# Fitting an antibody to a charged face of ADP-ribosylation factor

Charged and polar side chains are comfortable in water, so a binder that covers them must replace the interactions they lose. This site on a eukaryotic ADP-ribosylation factor posed that problem, mixing lysines and acids on a loop and helix with aromatic residues on a neighboring strand.

Target: MNGTQGLIFVVDSCDQARMREARDELHRIINDREMKDSLLLVFANKQDLKEAMKPQEVTDALELSKLKDKVWYVVPSCATTGEGLVEGLSWLSNNVKAPVPPVKK

Starting antibody Fv: VH: EVQLVESGGGLVQPGGSLRLSCAASGFTDDDNEFHWVRQAPGKGLEWVAYIRASVGRIYYADSVKGRFTISADTSKNTAYLQMNSLRAEDTAVYYCARDAEDFGPPGMLYWGQGTLVTVSS VL: DIQMTQSPSSLSASVGDRVTITCRASQSVQNALAWYQQKPGKAPKLLIYSASTLQSGVPSRFSGSRSGTDFTLTISSLQPEDFATYYCQQNISSPYTFGQGTKVEIK

Folding the sequences together gives this model.
Amino acid sequence: MNGTQGLIFVVDSCDQARMREARDELHRIINDREMKDSLLLVFANKQDLKEAMKPQEVTDALELSKLKDKVWYVVPSCATTGEGLVEGLSWLSNNVKAPVPPVKK
Amino acid sequence: EVQLVESGGGLVQPGGSLRLSCAASGFTDDDNEFHWVRQAPGKGLEWVAYIRASVGRIYYADSVKGRFTISADTSKNTAYLQMNSLRAEDTAVYYCARDAEDFGPPGMLYWGQGTLVTVSS
Amino acid sequence: DIQMTQSPSSLSASVGDRVTITCRASQSVQNALAWYQQKPGKAPKLLIYSASTLQSGVPSRFSGSRSGTDFTLTISSLQPEDFATYYCQQNISSPYTFGQGTKVEIK
């Protein structure tokens, strides 16, 4: 399409121990030259659990504000109930013209 | 009834230390989430620190990193702000606050009355 | 850090006027924007959260809107009790920064 891609990144909001690894992987992927002009959609999943990190905590743990030249969106989600999925995918669809490949979490 | 009460403010010399407390009551969740927000005399609001004790998340404003430490005692529903190496620009009313319970990033719905910290020779 | 630039810094208006206060974020903050009212000697009071959702108990004359990184608080018909300073705050990324405030004075 117009060279715009979407990266979907899913995190377990309850797994704080893995967030440093997730951050490093995300930054490596999104800063790759082939991801130039890519949109970033982050699902902060497992929000139905009380120990889940809130979207702002996920934003901070993944250091998304340091991606100054990227358009990113964090949405709370619960994959088992579907909460948040329509919101996230609607944002991506409204900002990109082509289907985006999912990224393995 | 939901209530936040700050205490521990006072007059302190530059370089000194002070410990603020924020006692929470009437909340039905066990999140033990707290913000500290300060306001210098005649100035605007400045966010200072955040803790969500249930998950061990802590964040600071750059202006206080390394000098201030936020903590919480979940058995007492109380947050603390340990302020070290105080400077004149730390003079402010210090509020504690809590977010509304919601998914997404809500606003700070609950506020204490504030406690005054004065840093002066 | 995400900067929140609020305008105007102060304004005067008459009872019944429509008042508009704007807040611009230095980068996208999604809808994670709150508006607060503060009266002298009091703690701030939450008016609007998630950019446009009115907090329970807040009069319907208050509303919030978003266009990209520009946010607006509107008071549709100013009342005497609306004399206060208003702050925006982003709460998507720490530090959770406030705008510098807008003082509303009633003529």
């Amino acid at each position: 399409m117009n060279g715009t891609q979407g990266l979907i990144f899913v995190v377990d909001s309850c797994d704080q121990a893995r967030m440093r690894e997730a951050r490093d992987e995300l930054h490596r992927i999104i800063n790759d030259r082939e991801m130039k002009d890519s949109l970033l959609l982050v699902f902060a999943n497992k929000q139905d659990l009380k120990e889940a990190m809130k979207p702002q905590e996920v934003t901070d743990a993944l250091e998304l504000s340091k991606l100054k030249d990227k358009v990113w969106y964090v949405v709370p989600s619960c994959a088992t109930t579907g909460e948040g999925l329509v919101e996230g995918l609607s944002w991506l669809s409204n900002n990109v013209k082509a289907p985006v490949p999912p990224v393995k979490k | 009834e939901v209530q936040l009460v700050e205490s521990g403010g006072g007059l302190v010399q530059p370089g000194g230390s002070l410990r603020l407390s924020c006692a929470a009551s009437g909340f039905t969740d066990d999140d033990n989430e707290f913000h500290w927000v300060r306001q210098a005399p005649g100035k605007g609001l400045e966010w200072v620190a955040y803790i969500r004790a249930s998950v061990g998340r802590i964040y600071y404003a750059d202006s206080v990193k390394g000098r201030f430490t936020i903590s919480a005692d979940t058995s007492k529903n109380t947050a603390y702000l340990q302020m070290n190496s105080l400077r004149a620009e730390d003079t402010a009313v210090y509020y504690c606050a809590r977010d509304a319970e919601d998914f997404g990033p809500p606003g700070m719905l609950y506020w204490g009355q504030g406690t005054l910290v004065t840093v002066s020779s | 850090d995400i900067q929140m630039t609020q305008s105007p810094s102060s304004l005067s208006a008459s009872v019944g006027d429509r008042v508009t206060i704007t807040c611009r974020a230095s980068q996208s903050v999604q809808n994670a924007l709150a508006w607060y009212q503060q009266k002298p000697g009091k703690a701030p009071k939450l008016l609007i959260y998630s950019a446009s959702t009115l907090q329970s108990g807040v009069p319907s004359r208050f509303s919030g809107s978003r266009s990209g990184t520009d946010f607006t608080l509107t008071i549709s018909s100013l009342q005497p009790e609306d004399f206060a300073t208003y702050y925006c705050q982003q709460n998507i990324s720490s530090p959770y920064t406030f705008g510098q405030g807008t003082k509303v004075e009633i003529k």

All structures and binding effects here were computed and would need experimental confirmation. Antibody residues carry H: or L: for the heavy or light chain, numbered sequentially along each; unprefixed residues are the target's. Each step was compared with the reference, the best design up to that point.

## Around the helix and strand

Step 1 combined H:Tyr59→Phe + H:Asp99→Gly. The tyrosine rested against Asp60, while the aspartate grazed Lys54 and Gln56. In this variant, predicted binding was about as strong as in the reference, which was retained. Phenylalanine still met Asp60 and glycine made no lasting contact, suggesting that neither the hydroxyl nor the carboxylate contributed much.

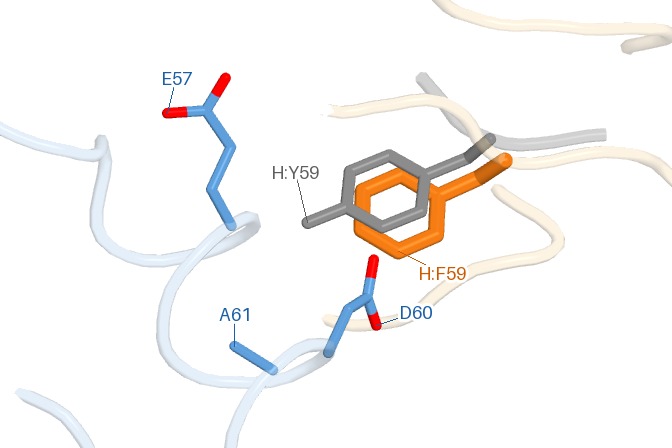
H:Tyr59→Phe near Glu57, Asp60 and Ala61, with the old side chain gray, the new one orange and target residues blue. Only one of the repeated predictions is pictured each time, with dashes for its possible hydrogen bonds; the text counts only contacts that most of the models share.

Step 2 tried L:Ile92→Glu + L:Ser93→Thr in CDR-L3. The isoleucine lay against Trp72, and the serine hydrogen-bonded to Asp60 and Ser65. Modelled binding weakened, and the pair was dropped. The complex was too uncertain to read contacts from. A charge beside Trp72 may have been costly, but neither mutation was tested alone.

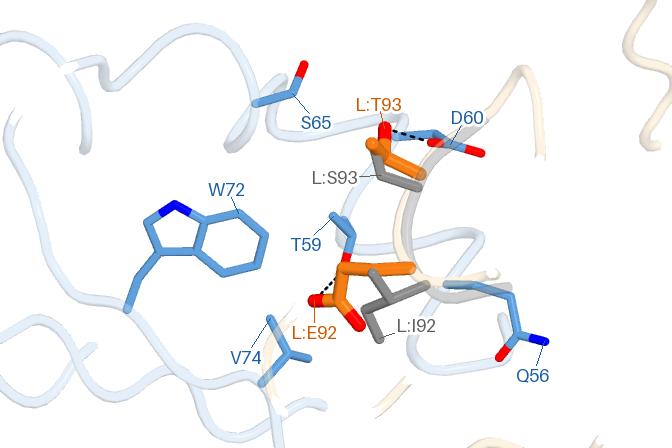
L:Ile92→Glu + L:Ser93→Thr near Asp60, Ser65 and Trp72.

Step 3 made L:Ala32→Tyr at a CDR-L1 position with no stable target contact. The predicted binding outlook was strongly positive, and this became the reference. The tyrosine only brushed Pro55 and Gln56. Elsewhere, H:Pro106 gained contact with Gln56 and H:Arg57 with Gln16, while H:Arg52 lost a hydrogen bond to the Lys50 backbone. The ring may have filled a gap and settled neighboring loops, though its own contacts hardly explained so large a gain.

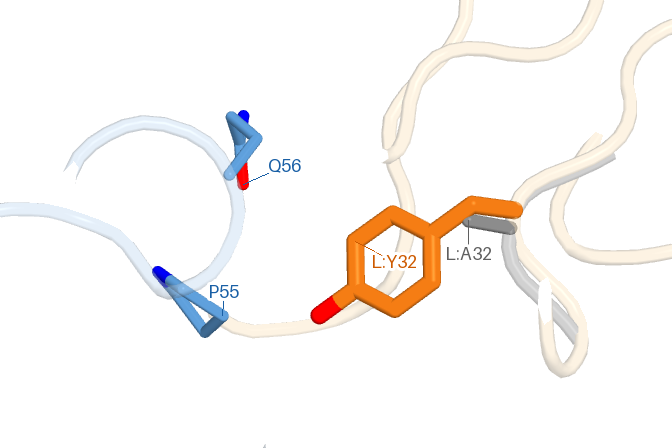
L:Ala32→Tyr beside Pro55 and Gln56.

Step 4, L:Ile92→Val, shortened the side chain touching Trp72. The mutation greatly weakened the computed interaction and was discarded. Valine still reached Trp72, but L:Gln30 lost contact with Val74, and new contacts from H:Phe103 and L:Tyr32 did not compensate. Isoleucine's extra carbon may have mattered for a close fit against the strand.

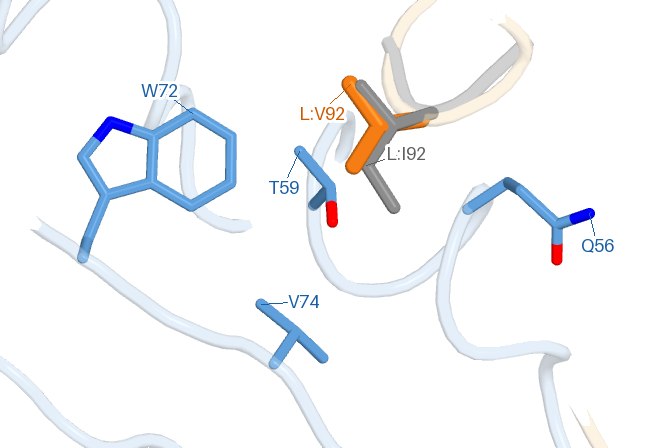
L:Ile92→Val near Thr59, Trp72 and Val74.

Step 5 paired L:Ser28→His + L:Asn91→Val, replacing residues that grazed Trp72 and Gln56, respectively. The variant was predicted to hold the target about as firmly as the reference, so it was not adopted. Histidine reached Val71, valine remained at the fringe of Gln56, and L:Tyr32 settled against Pro55. Added contact evidently need not bring a net gain.

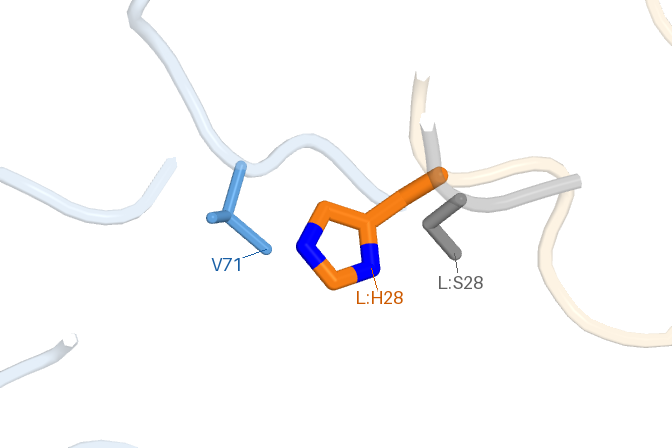
L:Ser28→His beside Val71.

## The heavy-chain loops and their neighbors

Step 6 introduced H:Phe103→Arg + L:Asn91→Gly. The phenylalanine had no persistent contact in the reference, and the asparagine only skimmed Gln56. Predicted binding improved, and both mutations were carried forward. Arginine found no stable partner and glycine stayed marginal, while L:Tyr32 gained contact with Pro55 and L:Gln30 lost it with Val74. These shifts did not clearly explain the gain or assign it to either mutation.

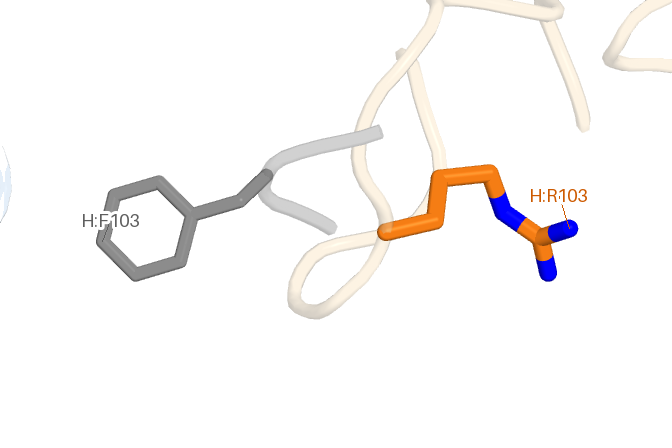
H:Phe103→Arg, with the old binder laid onto the new pose and no target residue close enough to draw.

Step 7 made H:Arg57→Ile in CDR-H2. The arginine hydrogen-bonded to Gln16 and the Glu51 backbone, lay against Met53 and formed a salt bridge with Glu57. The modelled outlook for binding was positive, making this the new reference. Isoleucine nestled against Gln16, Met53 and Glu57, and L:Tyr32 shifted from Pro55 to Gln56. A compact nonpolar group probably covered the methionine without the cost of stripping water from a charge, while H:Arg52 could still pair with Glu57.

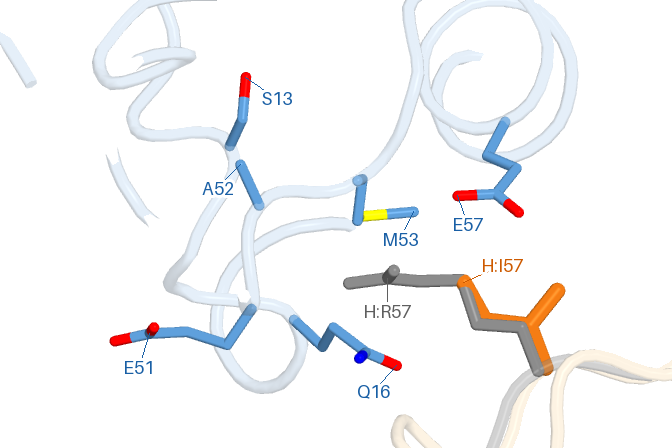
H:Arg57→Ile among Gln16, Glu51, Met53 and Glu57.

## Across the light-chain face

Step 8 combined H:Asp99→Gly + L:Ile92→Tyr, replacing a faint contact with Lys54 and the packing against Trp72. The pair sharply weakened the predicted interaction and was set aside. Glycine had no stable partner. Tyrosine touched Thr59 and Trp72, but L:Ser93 lost its hydrogen bond to Ser65 and L:Tyr96 its contact with Gln56. Since the glycine had been tolerated within step 1, crowding by the ring was the likelier cause.

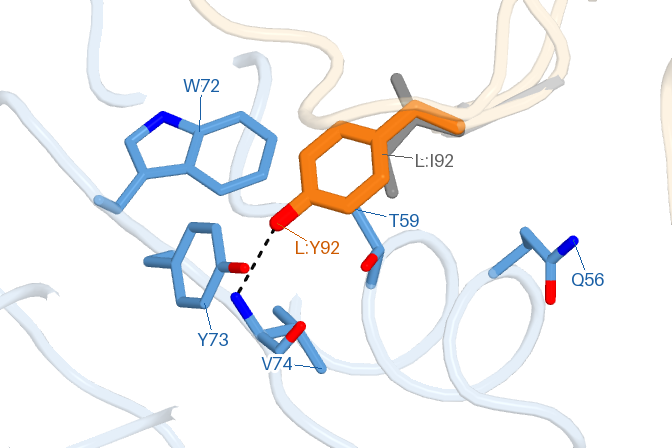
L:Ile92→Tyr near Thr59, Trp72 and Val74.

Step 9 tried H:Pro106→Ala + L:Gln30→Ile. The proline rested on Gln56, while the glutamine lay against Tyr73 and hydrogen-bonded to the Val74 backbone. In this variant, computed binding was far weaker, and the reference stood. The antibody sat differently, with alanine out of contact and isoleucine against Val75, Pro76 and Glu87. Losing either the rigid proline or the amide's hydrogen bond could have unseated it.

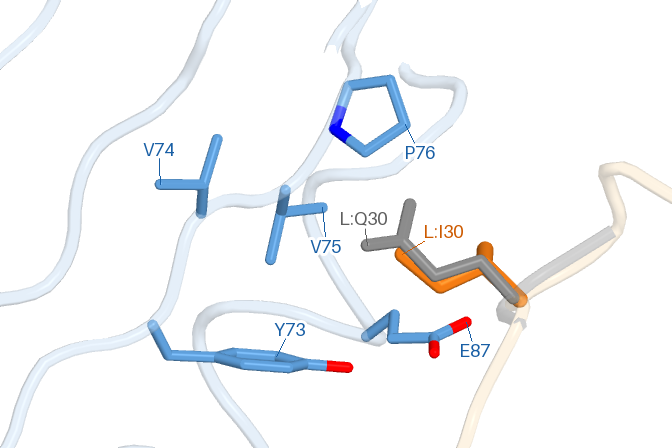
L:Gln30→Ile near Tyr73, Val74, Val75, Pro76 and Glu87, with the old binder laid onto the new pose.

Step 10, L:Tyr96→Phe, altered a residue that touched Gln56 and hydrogen-bonded to Asp60. Predicted binding was essentially unchanged, so tyrosine stayed. The ring kept its Gln56 contact without the hydrogen bond, perhaps because L:Ser93 and L:Ser94 already served Asp60.

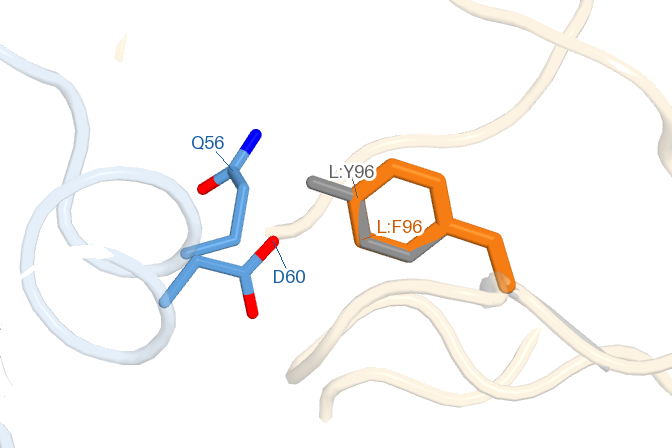
L:Tyr96→Phe beside Gln56 and Asp60.

## Along the helix

Step 11 made H:Tyr59→Leu. In this reference, the tyrosine lay against Glu57 and Asp60 and hydrogen-bonded to the Glu57 backbone. The computed outlook was neutral, and the mutation was not kept. Leucine retained only the Asp60 contact, suggesting that an aromatic ring was unnecessary.

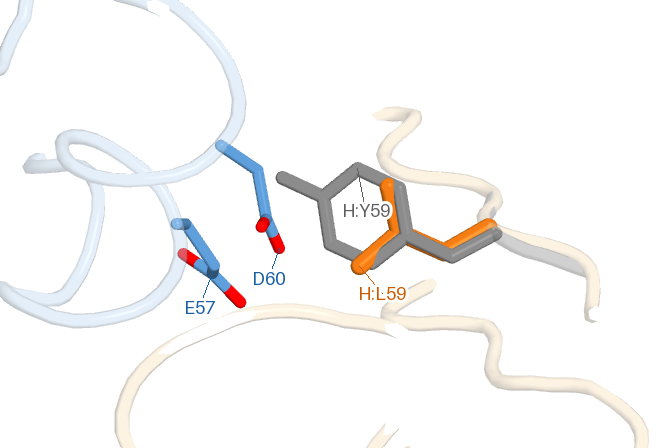
H:Tyr59→Leu beside Glu57 and Asp60.

Step 12, L:Gly91→Ala, added a methyl group at the edge of Gln56. It left the modelled interaction about the same, and glycine remained. Alanine was equally peripheral, though L:Tyr96 lost contact with Gln56. Glycine's special flexibility therefore seemed inessential.

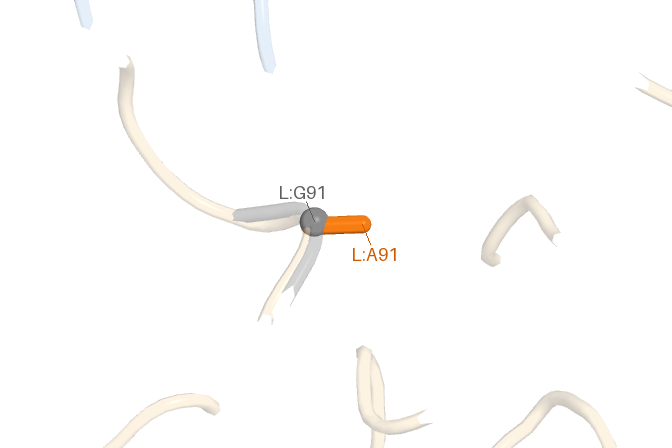
L:Gly91→Ala, with no target residue close enough to draw.

Step 13, H:Tyr59→Asp, put an acid in place of the ring lying against Glu57 and Asp60. The variant's predicted binding was about as strong as the reference's, and it was not taken up. Aspartate sat near the like-charged Asp60, and L:Ser94 lost a hydrogen bond to that residue. The contacts did not explain this tolerance, although water may have screened the charges.

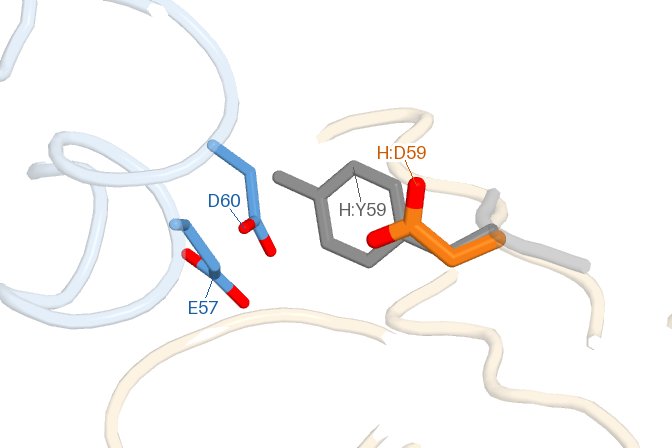
H:Tyr59→Asp beside Glu57 and Asp60.

Step 14 made L:Tyr32→Asn, replacing the ring that leaned on Gln56. Modelled binding weakened, so tyrosine was retained. Asparagine made no lasting contact. Like the original alanine, it was probably too small to span the gap.

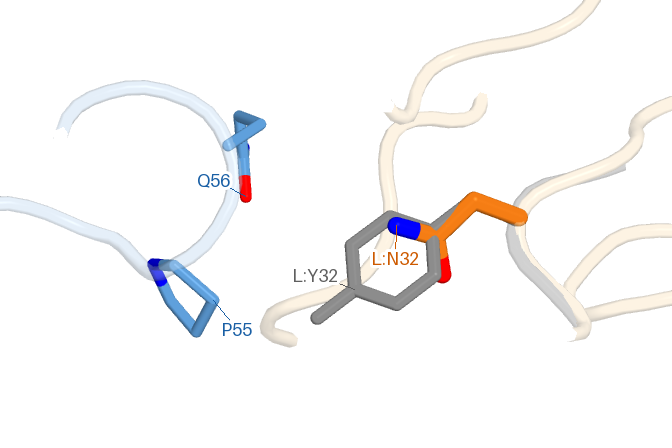
L:Tyr32→Asn near Pro55 and Gln56.

## The flanks of the site

Step 15 paired L:Gln27→Ser + L:Ile92→Tyr. The glutamine touched Ser65 and hydrogen-bonded to its backbone, and the isoleucine met Trp72. The predicted outlook was strongly negative, and neither mutation was kept. Serine lost contact, while tyrosine again reached Thr59 and Trp72. L:Gln30 switched its backbone partner from Val74 to Trp72, L:Tyr96 left Gln56, and H:Arg103 gained a hydrogen bond to the Leu49 backbone. Together with step 8, this implicated the bulky tyrosine, although it was never tested alone.

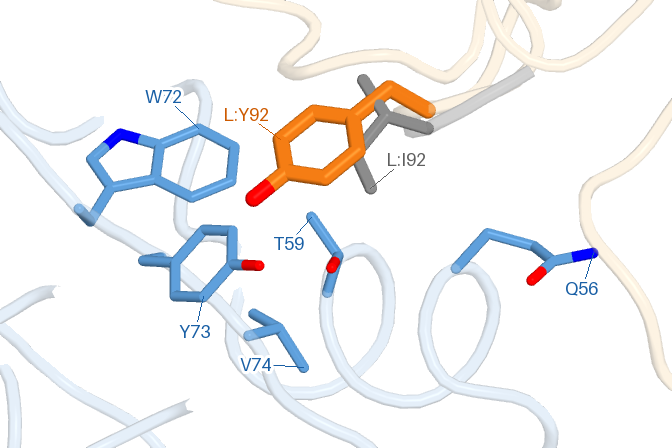
L:Ile92→Tyr near Gln56, Thr59, Trp72 and Val74.

Step 16, H:Tyr59→Val, shrank the side chain covering Glu57 and Asp60. It made little difference to the computed interaction, and the reference was unchanged. Valine scarcely reached Asp60, while L:Ile92 gained contact with Val74. As with the other replacements, H:Tyr59 appeared to contribute little.

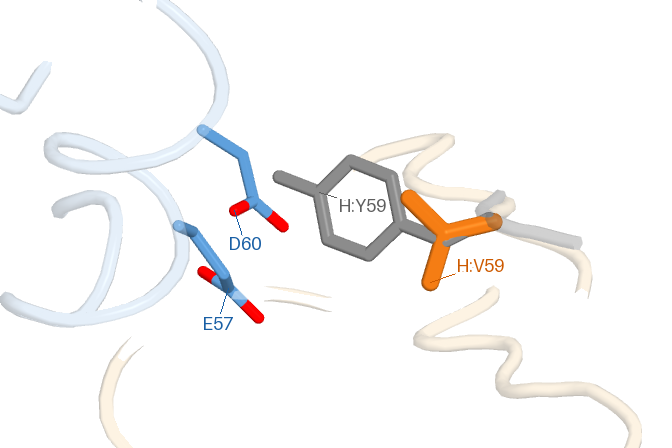
H:Tyr59→Val near Glu57 and Asp60.

Step 17 made H:Ile57→Glu where isoleucine touched Gln16, Met53 and Glu57. In this variant, predicted binding was weaker, so isoleucine stayed. Glutamate contacted only Glu57, another acid, and L:Gln27 lost its hold on Ser65. With both arginine and glutamate trailing isoleucine, this spot seemed to prefer nonpolar cover to either charge.

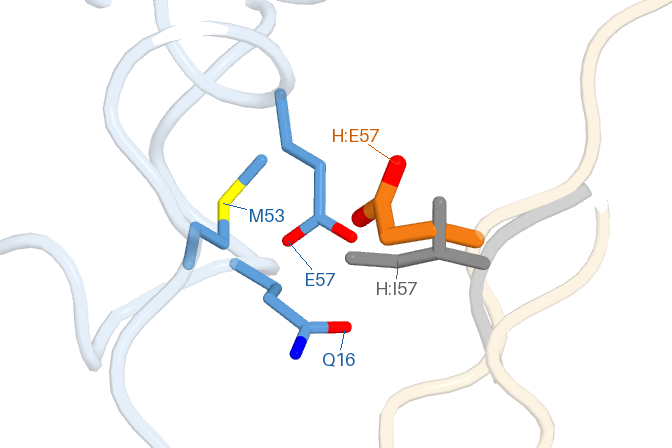
H:Ile57→Glu near Gln16, Met53 and Glu57.

## The whole interface

The best design emerged from step 7 and carried H:Arg57→Ile + H:Phe103→Arg + L:Ala32→Tyr + L:Asn91→Gly. Its interface was modelled with confidence, and its predicted binding was far better than the starting antibody's.

Final design: VH: EVQLVESGGGLVQPGGSLRLSCAASGFTDDDNEFHWVRQAPGKGLEWVAYIRASVGIIYYADSVKGRFTISADTSKNTAYLQMNSLRAEDTAVYYCARDAEDRGPPGMLYWGQGTLVTVSS VL: DIQMTQSPSSLSASVGDRVTITCRASQSVQNYLAWYQQKPGKAPKLLIYSASTLQSGVPSRFSGSRSGTDFTLTISSLQPEDFATYYCQQGISSPYTFGQGTKVEIK

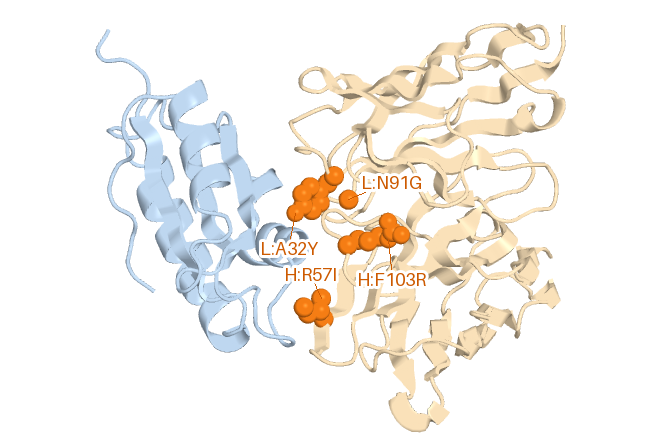
The final complex, with the target pale blue, the binder pale orange and side chains that differ from the start shown as orange spheres.

The predictions favored a large ring at L:Tyr32 beside Pro55 and Gln56, a branched nonpolar side chain at H:Ile57 over Met53, and the particular shape of L:Ile92 against Trp72. They also supported keeping H:Pro106 with L:Gln30, and H:Arg103 with the small L:Gly91, though each pair was judged jointly.

Polar contacts surrounded these positions: H:Glu33 paired with Lys54, H:Tyr50 and H:Arg52 with Glu57, and L:Ser93 and L:Ser94 with Asp60. None was tested alone. H:Tyr59 and the hydroxyl of L:Tyr96 appeared dispensable. The predictions argued against a charge in place of H:Ile57, a small residue in place of L:Tyr32, and smaller, bulkier or acidic replacements for L:Ile92, the last two seen only in combinations.